Side-chain replacements in a nanobody against a Nostocales antitoxin

The target was a protein from Nostocales annotated as an addiction module antitoxin, possibly a single domain of it. Its binding site combined a helical face with neighbouring strands and a short loop. All structures and effects described here came from computational prediction, and real binding may differ.

Target sequence: MQVKWLRRALRNLEQARNYVFQDNPTAAQELIIKIQNAANQLQNYPFMGKNGRVEGTKELIISNSPYILIYRIKEETVEVLRILHTSKFYPK

Starting nanobody: EVQLVESGGGVVQPGGSLRLSCAASGFTFSDYLMSWVRQAPGKGPEWVSSIHGRIFFTLYADSVKGRFTISRDNSKNTLYLQMNSLRPEDTALYYCARDSEEDYVGRFDVSSQGTLVTVSS

The predicted pose of the binder on its target:
């Protein structure tokens, strides 16, 4: 299944990276890799996320991090909608 | 004026390699996600790869993953595509594109004219 990213999700990713980078540049790089790998897994396992707080969405926790990937499945496509910190999780 | 000018296309044998370049001008290159797109004869455009403007984040179509590598040099305003293990089905017109600020990645507002890559024995 194809994976597409919303522009806002990329902005979220950049913001998360920059926040972590202030304290630990190595951890910021590792976070980006974890998120990219998690999104790539959705190509083969699009239903692995939990049903989200917002109807029609799914949530995938990024392992060993406080971040959540929010996505939906639409027309045989996984759409990455948001990357959010667990303390700022916001239903849409 | 926003311009994208690509180069590096040509004819190669199956299993060969090519490196495409795309020179950007007229905008702040590092602010934009950049992409490579290809169009095979008689087919519609196919997104190939994208790269984030400032962080190390890349996306690839399944058909090229592991064989193609996208990169950029923001100090030179240049986008690259290293294509390895080329196959006849990679034959296409390749062009670079600037991603738009719309809802989805893979919507382009500026593109280059294209450079032909032919993979044949």

Residues are numbered sequentially along each chain, without an antibody numbering scheme. At the start, binder H52 and I55 lay against target E14, with I55 also reaching L13 and R17, while binder F57 sat among target W5, L10, L13, I32 and Q36. In the binder's third variable loop, CDR3, D103 and V105 formed main-chain hydrogen bonds with target R7 and W5, respectively. Each mutant was built on the running best and compared with it.

The first mutant, L59Y/E101Y, was predicted to impair binding. Binder L59 had rested on target W5, and binder E101 had formed a salt bridge with target R7. Tyrosine is bulkier than either and lacks glutamate's charge, but the mutant could not be placed reliably, so the cause remained uncertain. The starting design was retained.

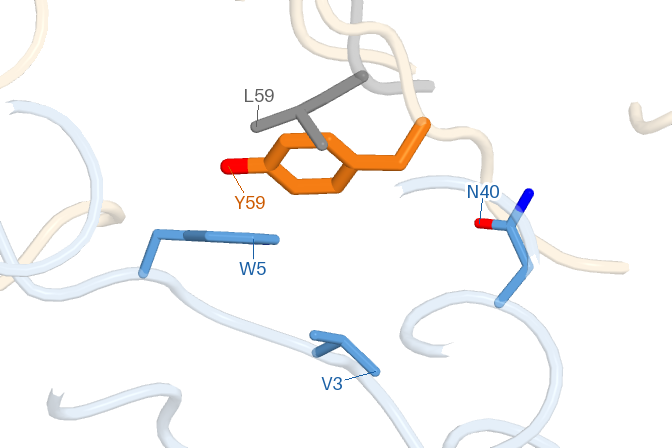
L59Y near target V3, W5 and N40, with the old side chain in gray, the new one in orange and target residues in blue. Only one of the repeated predictions is pictured each time, with dashes for its possible hydrogen bonds; the discussion ignores those that don't recur across predictions.

F56I/D103E was expected to enhance affinity and became the running best. Binder F56 had only grazed target I32, whereas I56 lay against target Q29 and made a backbone hydrogen bond to it. Binder E103 kept the main-chain bond to target R7 and, being a methylene longer than aspartate, also reached L6. Elsewhere, binder R54 met target E14 and binder I55 met target I32, although binder K65 lost its hydrogen bond to target Q43. Either replacement could have supplied the benefit.

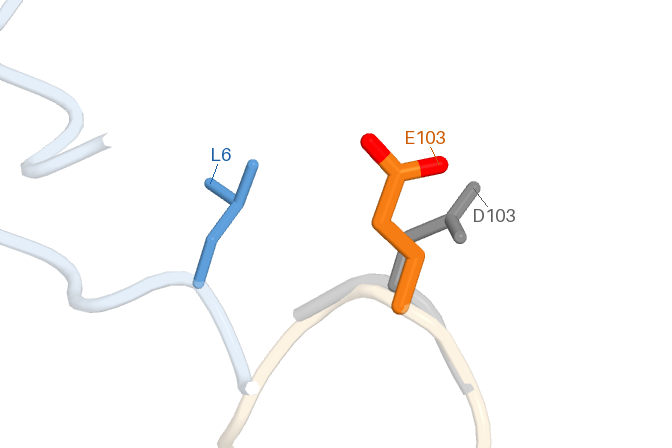
D103E beside target L6.

With E101Q/Y104L, binding was predicted to improve, and both replacements were carried forward. By this stage binder E101 scarcely reached target R7; the neutral Q101 settled against it and made a backbone hydrogen bond. Binder Y104 had contacted target L6 and E79, while the smaller L104 contacted K4 and E79. Binder E103 also gained a hydrogen bond to the backbone of target R8, and binder V105 gained packing with target L6 and R7. A better-seated CDR3 may have outweighed the contacts lost by binder L59 and D62.

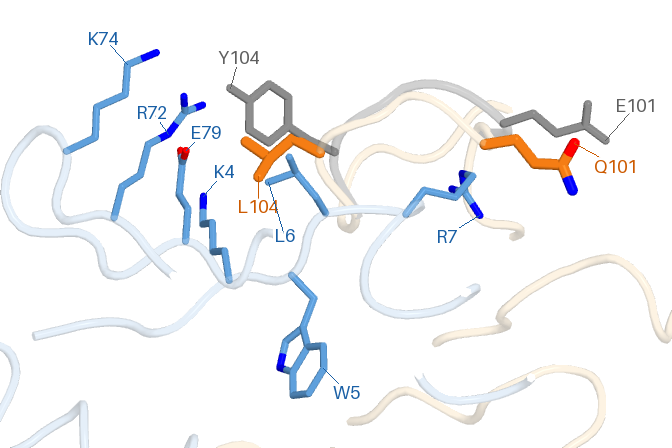
Y104L and E101Q with target residues including K4, L6, R7 and E79.

E102G/E103D was expected to reduce affinity. Both positions kept their backbone bonds to target R7, but the shorter D103 no longer reached target L6 or the backbone of R8. This again suggested that glutamate's length was useful, though the flexibility of glycine could also have contributed.

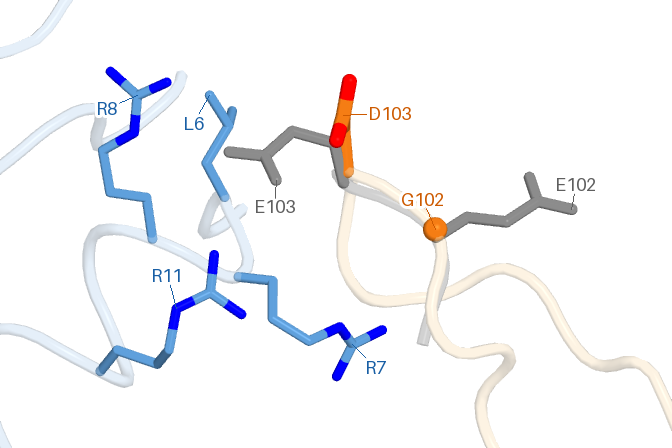
E103D and E102G near target L6, R7, R8 and R11.

The mutant E103Q/V105D was predicted to impair binding severely, and no dependable arrangement of the complex emerged. Binder V105 had been nestled among target W5, L6, R7 and L10, a largely nonpolar setting where a carboxylate would probably be costly to bury. Glutamine at binder position 103 also removed a negative charge near the target's arginines.

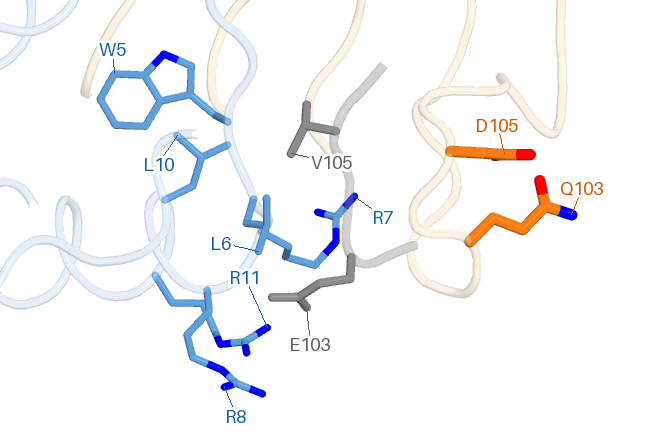
V105D and E103Q, overlaid on the earlier design's pose, with target residues including W5, L6, R7 and L10.

For H52D/E102G, the expected result was greatly reduced affinity. Binder H52 had leaned on target L10 and E14, but D52 found no lasting partner, perhaps because E14 repelled it. Binder R54 and I55 also came away from target E14, while binder I56 moved against E14 and R17. The accompanying glycine preserved the backbone bond to target R7, and its share of the loss was unknown.

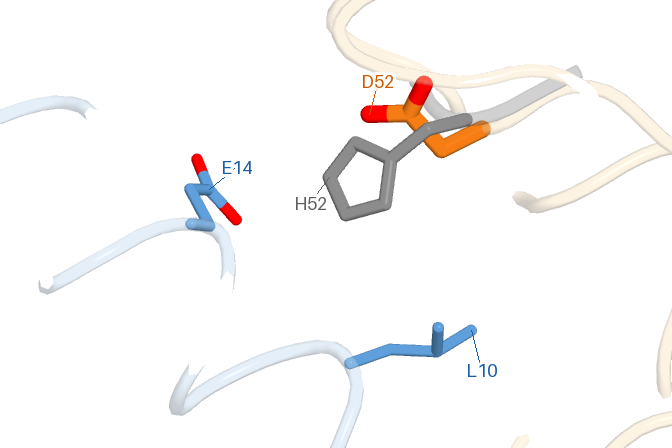
H52D beside target L10 and E14.

H52V/I55E was predicted to impair binding strongly. Binder V52 only brushed target L10, and binder E55 kept none of isoleucine's contacts with target L13, E14, R17 and I32. Binder I56 also left target Q29. Although this patch includes charged residues, their carbon stems and the adjacent aliphatic side chains plausibly suited a hydrophobic partner better than an acid.

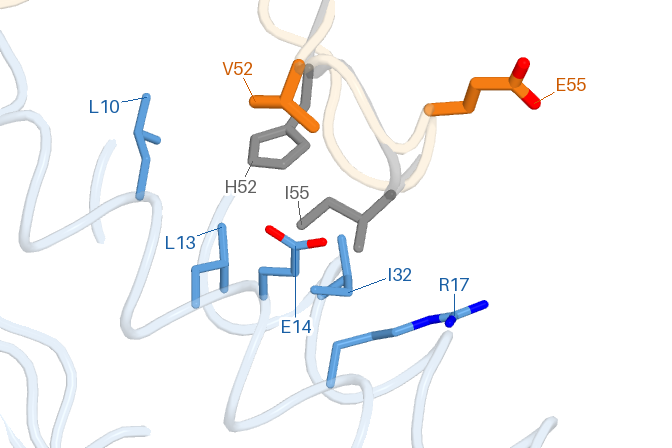
I55E and H52V with target L10, L13, E14, R17 and I32.

The replacements F57M/L59S were expected to reduce affinity. Binder M57 still touched target W5, L13, I32 and Q36 but missed L10, suggesting that a flexible chain filled this hollow less fully than an aromatic ring. Binder position 59 was marginal to the interface as either leucine or serine. Some contacts of binder H52, Q101 and E103 also disappeared.

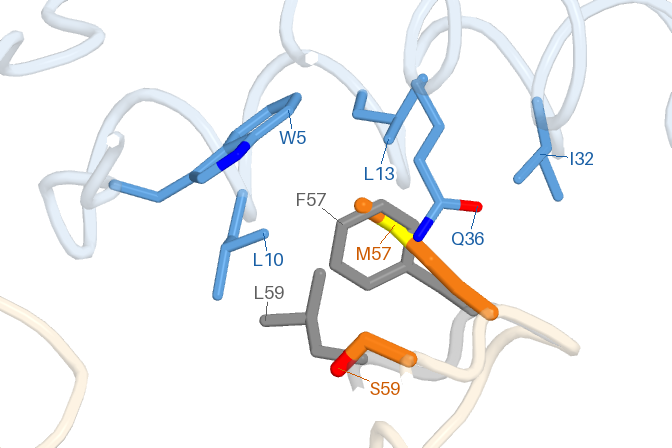
F57M and L59S with target W5, L10, L13, I32 and Q36.

L104D/V105P was predicted to impair binding greatly. Binder D104 gave up leucine's packing against target K4 and E79. Proline has no amide hydrogen to donate, and binder P105 lost the main-chain bond to target W5 along with valine's packing. The whole nanobody shifted, separating its I56 from target Q29 and breaking a salt bridge between its D99 and target R7.

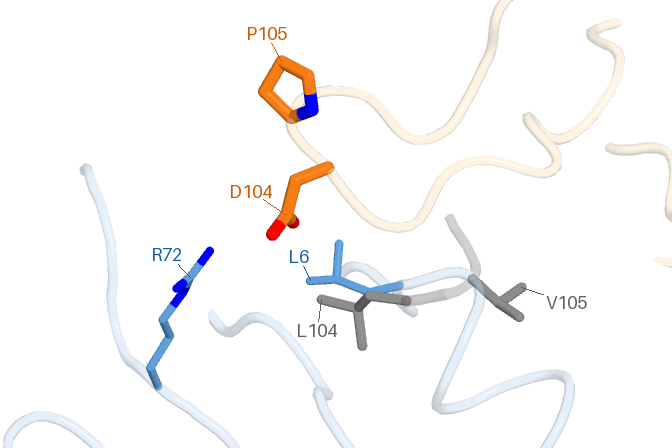
V105P and L104D near target L6 and R72, with the old binder overlaid on the new pose.

I55S/E102R was expected to reduce affinity. The small, polar binder S55 made no sustained contact with the helical patch that isoleucine had covered, while binder R102 retained the backbone bond to target R7. Neighbours rearranged, with binder H52 leaving target L10 and hydrogen-bonding to E14, but this apparently did not compensate.

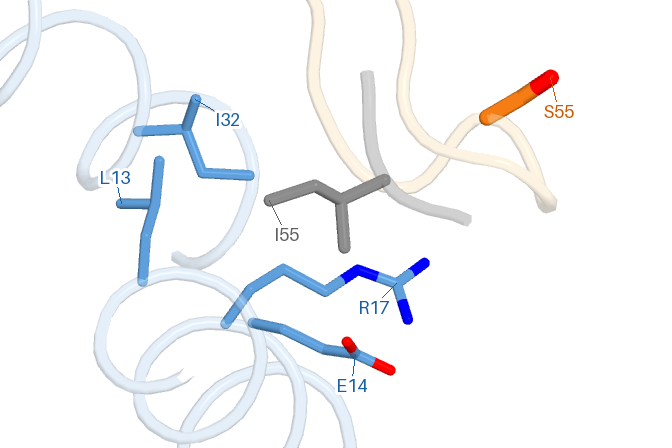
I55S with target L13, E14, R17 and I32.

In I55H/Q101D, the replacements were predicted to impair binding sharply. The complex was too uncertain for new contacts to be read. Histidine may have fitted poorly where binder I55 had met target L13 and I32, and aspartate may have been unable to lie along target R7 as binder Q101 had.

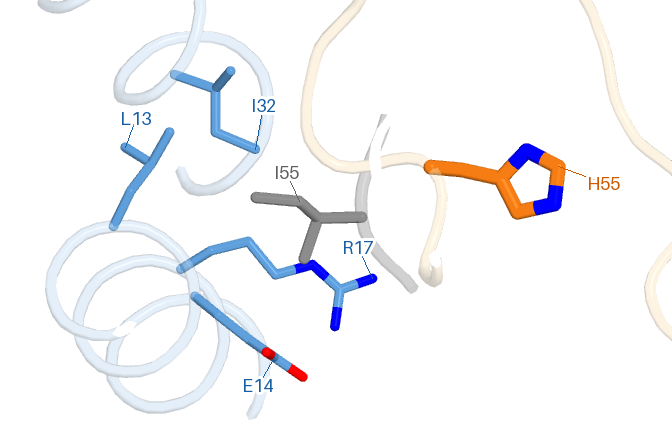
I55H, overlaid on the earlier design's pose, with target L13, E14, R17 and I32.

Much reduced affinity was expected for D99E/E103Y, which gave no trustworthy placement. Glutamate preserved the charge of binder D99, but its length could have disturbed the salt bridge to target R7. Tyrosine put a bulky neutral ring where binder E103 had engaged target L6, R7 and R8. The two effects could not be separated.

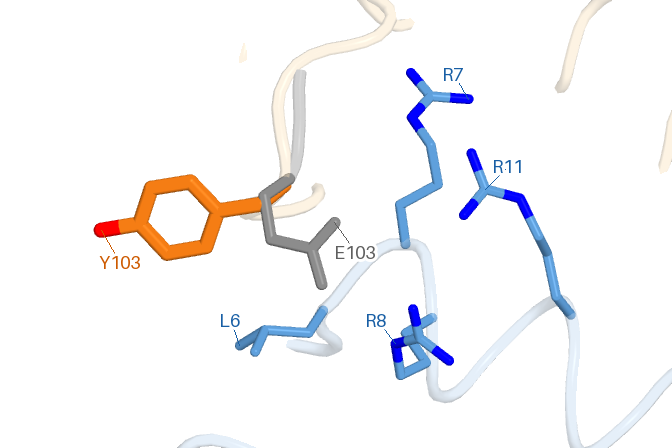
E103Y near target L6, R7, R8 and R11.

D99W/V105L was predicted to impair binding heavily, leaving the nanobody's position unresolved. Tryptophan could not reproduce the salt bridge from binder D99 to target R7. Leucine kept the hydrophobic character of binder V105 and might have crowded target W5 and L10, but the pairing left open whether it would be tolerated alone.

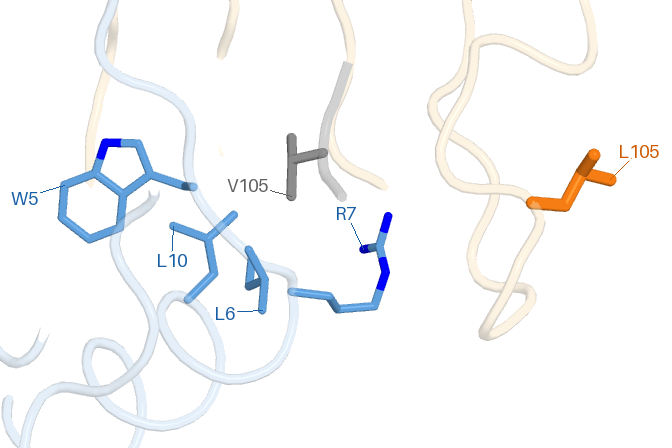
V105L, overlaid on the earlier design's pose, with target W5, L6, R7 and L10.

The mutant L33I/T58V was expected to enhance affinity and became the running best. Binder residue 33 only skimmed target L10 before and after, and binder V58 kept threonine's backbone hydrogen bond to target Q36. Binder H52 lost contact with target E14, and binder V105 with target L6 and L10. The contacts did not explain the gain.

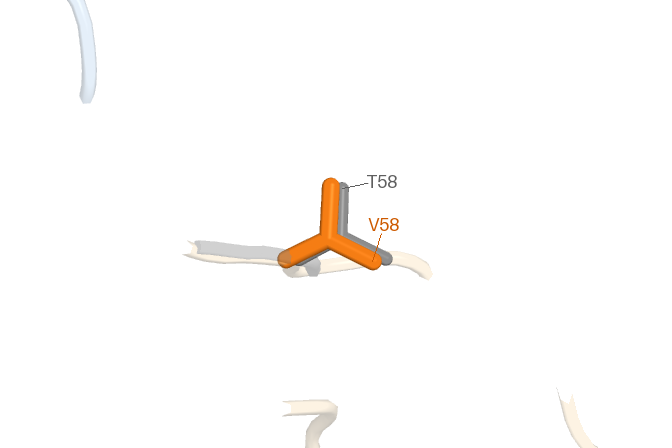
T58V, with no target residue close enough to be drawn.

R54K/E102G was predicted to impair binding by a wide margin. Binder R54 had rested against target E14, whereas lysine held no stable contact despite its equal charge, hinting that arginine's broad guanidinium group mattered. Binder G102 made a backbone bond to target R7, which E102 now hardly touched, yet nearby Q101, E103 and L104 each lost an interaction. A loosened CDR3 was therefore another possible cause.

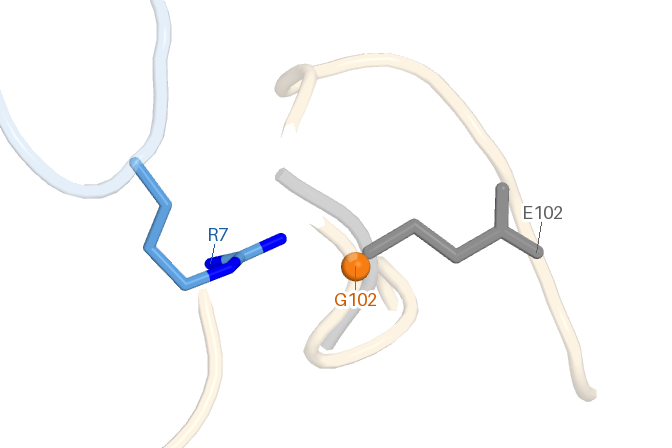
E102G beside target R7.

H52W/L104D was expected to reduce affinity greatly. Binder W52 maintained the contact with target L10, but binder D104 withdrew from target K4 and E79, possibly repelled by the latter. New polar contacts formed, including a salt bridge from binder E103 to target R11, while binder I55 and I56 parted from target I32 and Q29, respectively. The large indole may have displaced these neighbours.

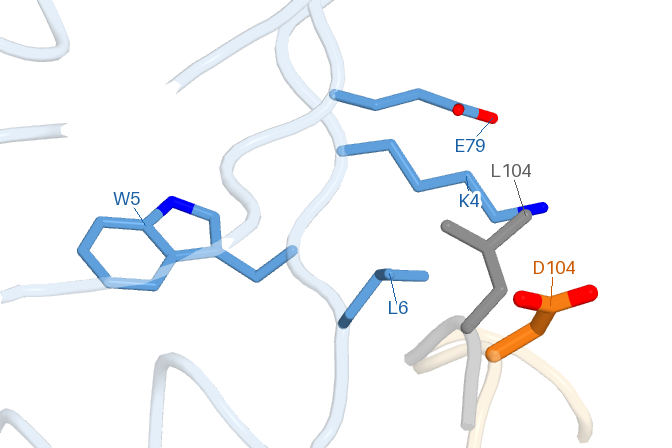
L104D with target K4, W5, L6 and E79.

With Q101W/E103Y, binding was predicted to be severely impaired, and no credible complex was obtained. Binder Q101 had fitted against target R7, and binder E103 had by now added a salt bridge to target R8. Large aromatic side chains probably suited this closely fitted polar stretch poorly, and tyrosine could not supply the charge.

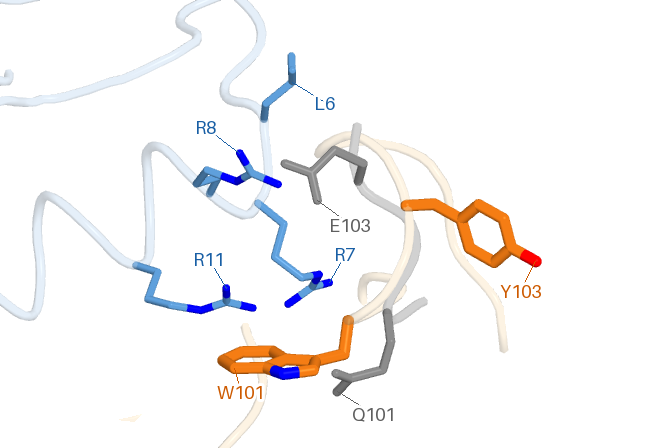
E103Y and Q101W near target L6, R7, R8 and R11.

The best design overall was L33I/F56I/T58V/E101Q/D103E/Y104L. Together these replacements were predicted to improve binding greatly over the start, with a confidently modelled interface.

Final nanobody: EVQLVESGGGVVQPGGSLRLSCAASGFTFSDYIMSWVRQAPGKGPEWVSSIHGRIIFVLYADSVKGRFTISRDNSKNTLYLQMNSLRPEDTALYYCARDSQEELVGRFDVSSQGTLVTVSS

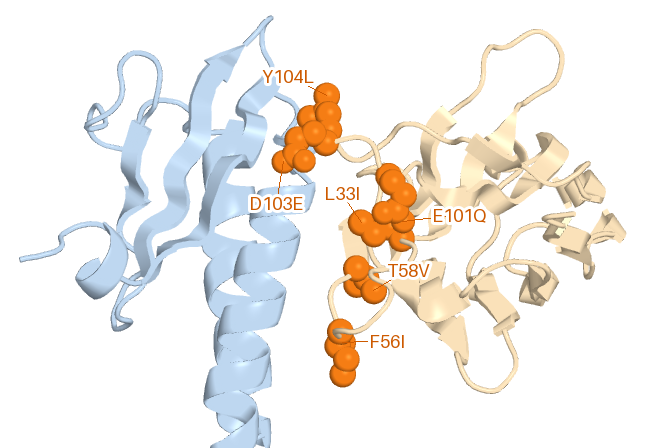
The final complex, with the target in pale blue, the binder in pale orange and side chains that differ from the start as orange spheres.

Against the target's helical face, the predictions favored a hydrophobic cluster on the binder: aliphatic I55 over target L13 and I32, I56 beside target Q29, and aromatic F57 reaching target W5 and L10. Binder H52 and R54 bordered the cluster, on target L10 and E14, respectively. Binder I33 and V58 were favored as a pair, for no evident structural reason.

Along target K4 to R8, the predictions favored a CDR3 with its main-chain hydrogen bonds intact: glutamine at 101 against target R7, a long acidic side chain at 103 for target L6 and R8, leucine at 104 on target K4 and E79, and valine at 105 on target W5. Because replacements always came in pairs, each individual preference remained an inference. With that caution, the predictions favored keeping D99 and avoiding polar residues at 55, aspartate at 52, 104 or 105, proline at 105, glycine at 102, and aromatic rings at 101 or 103.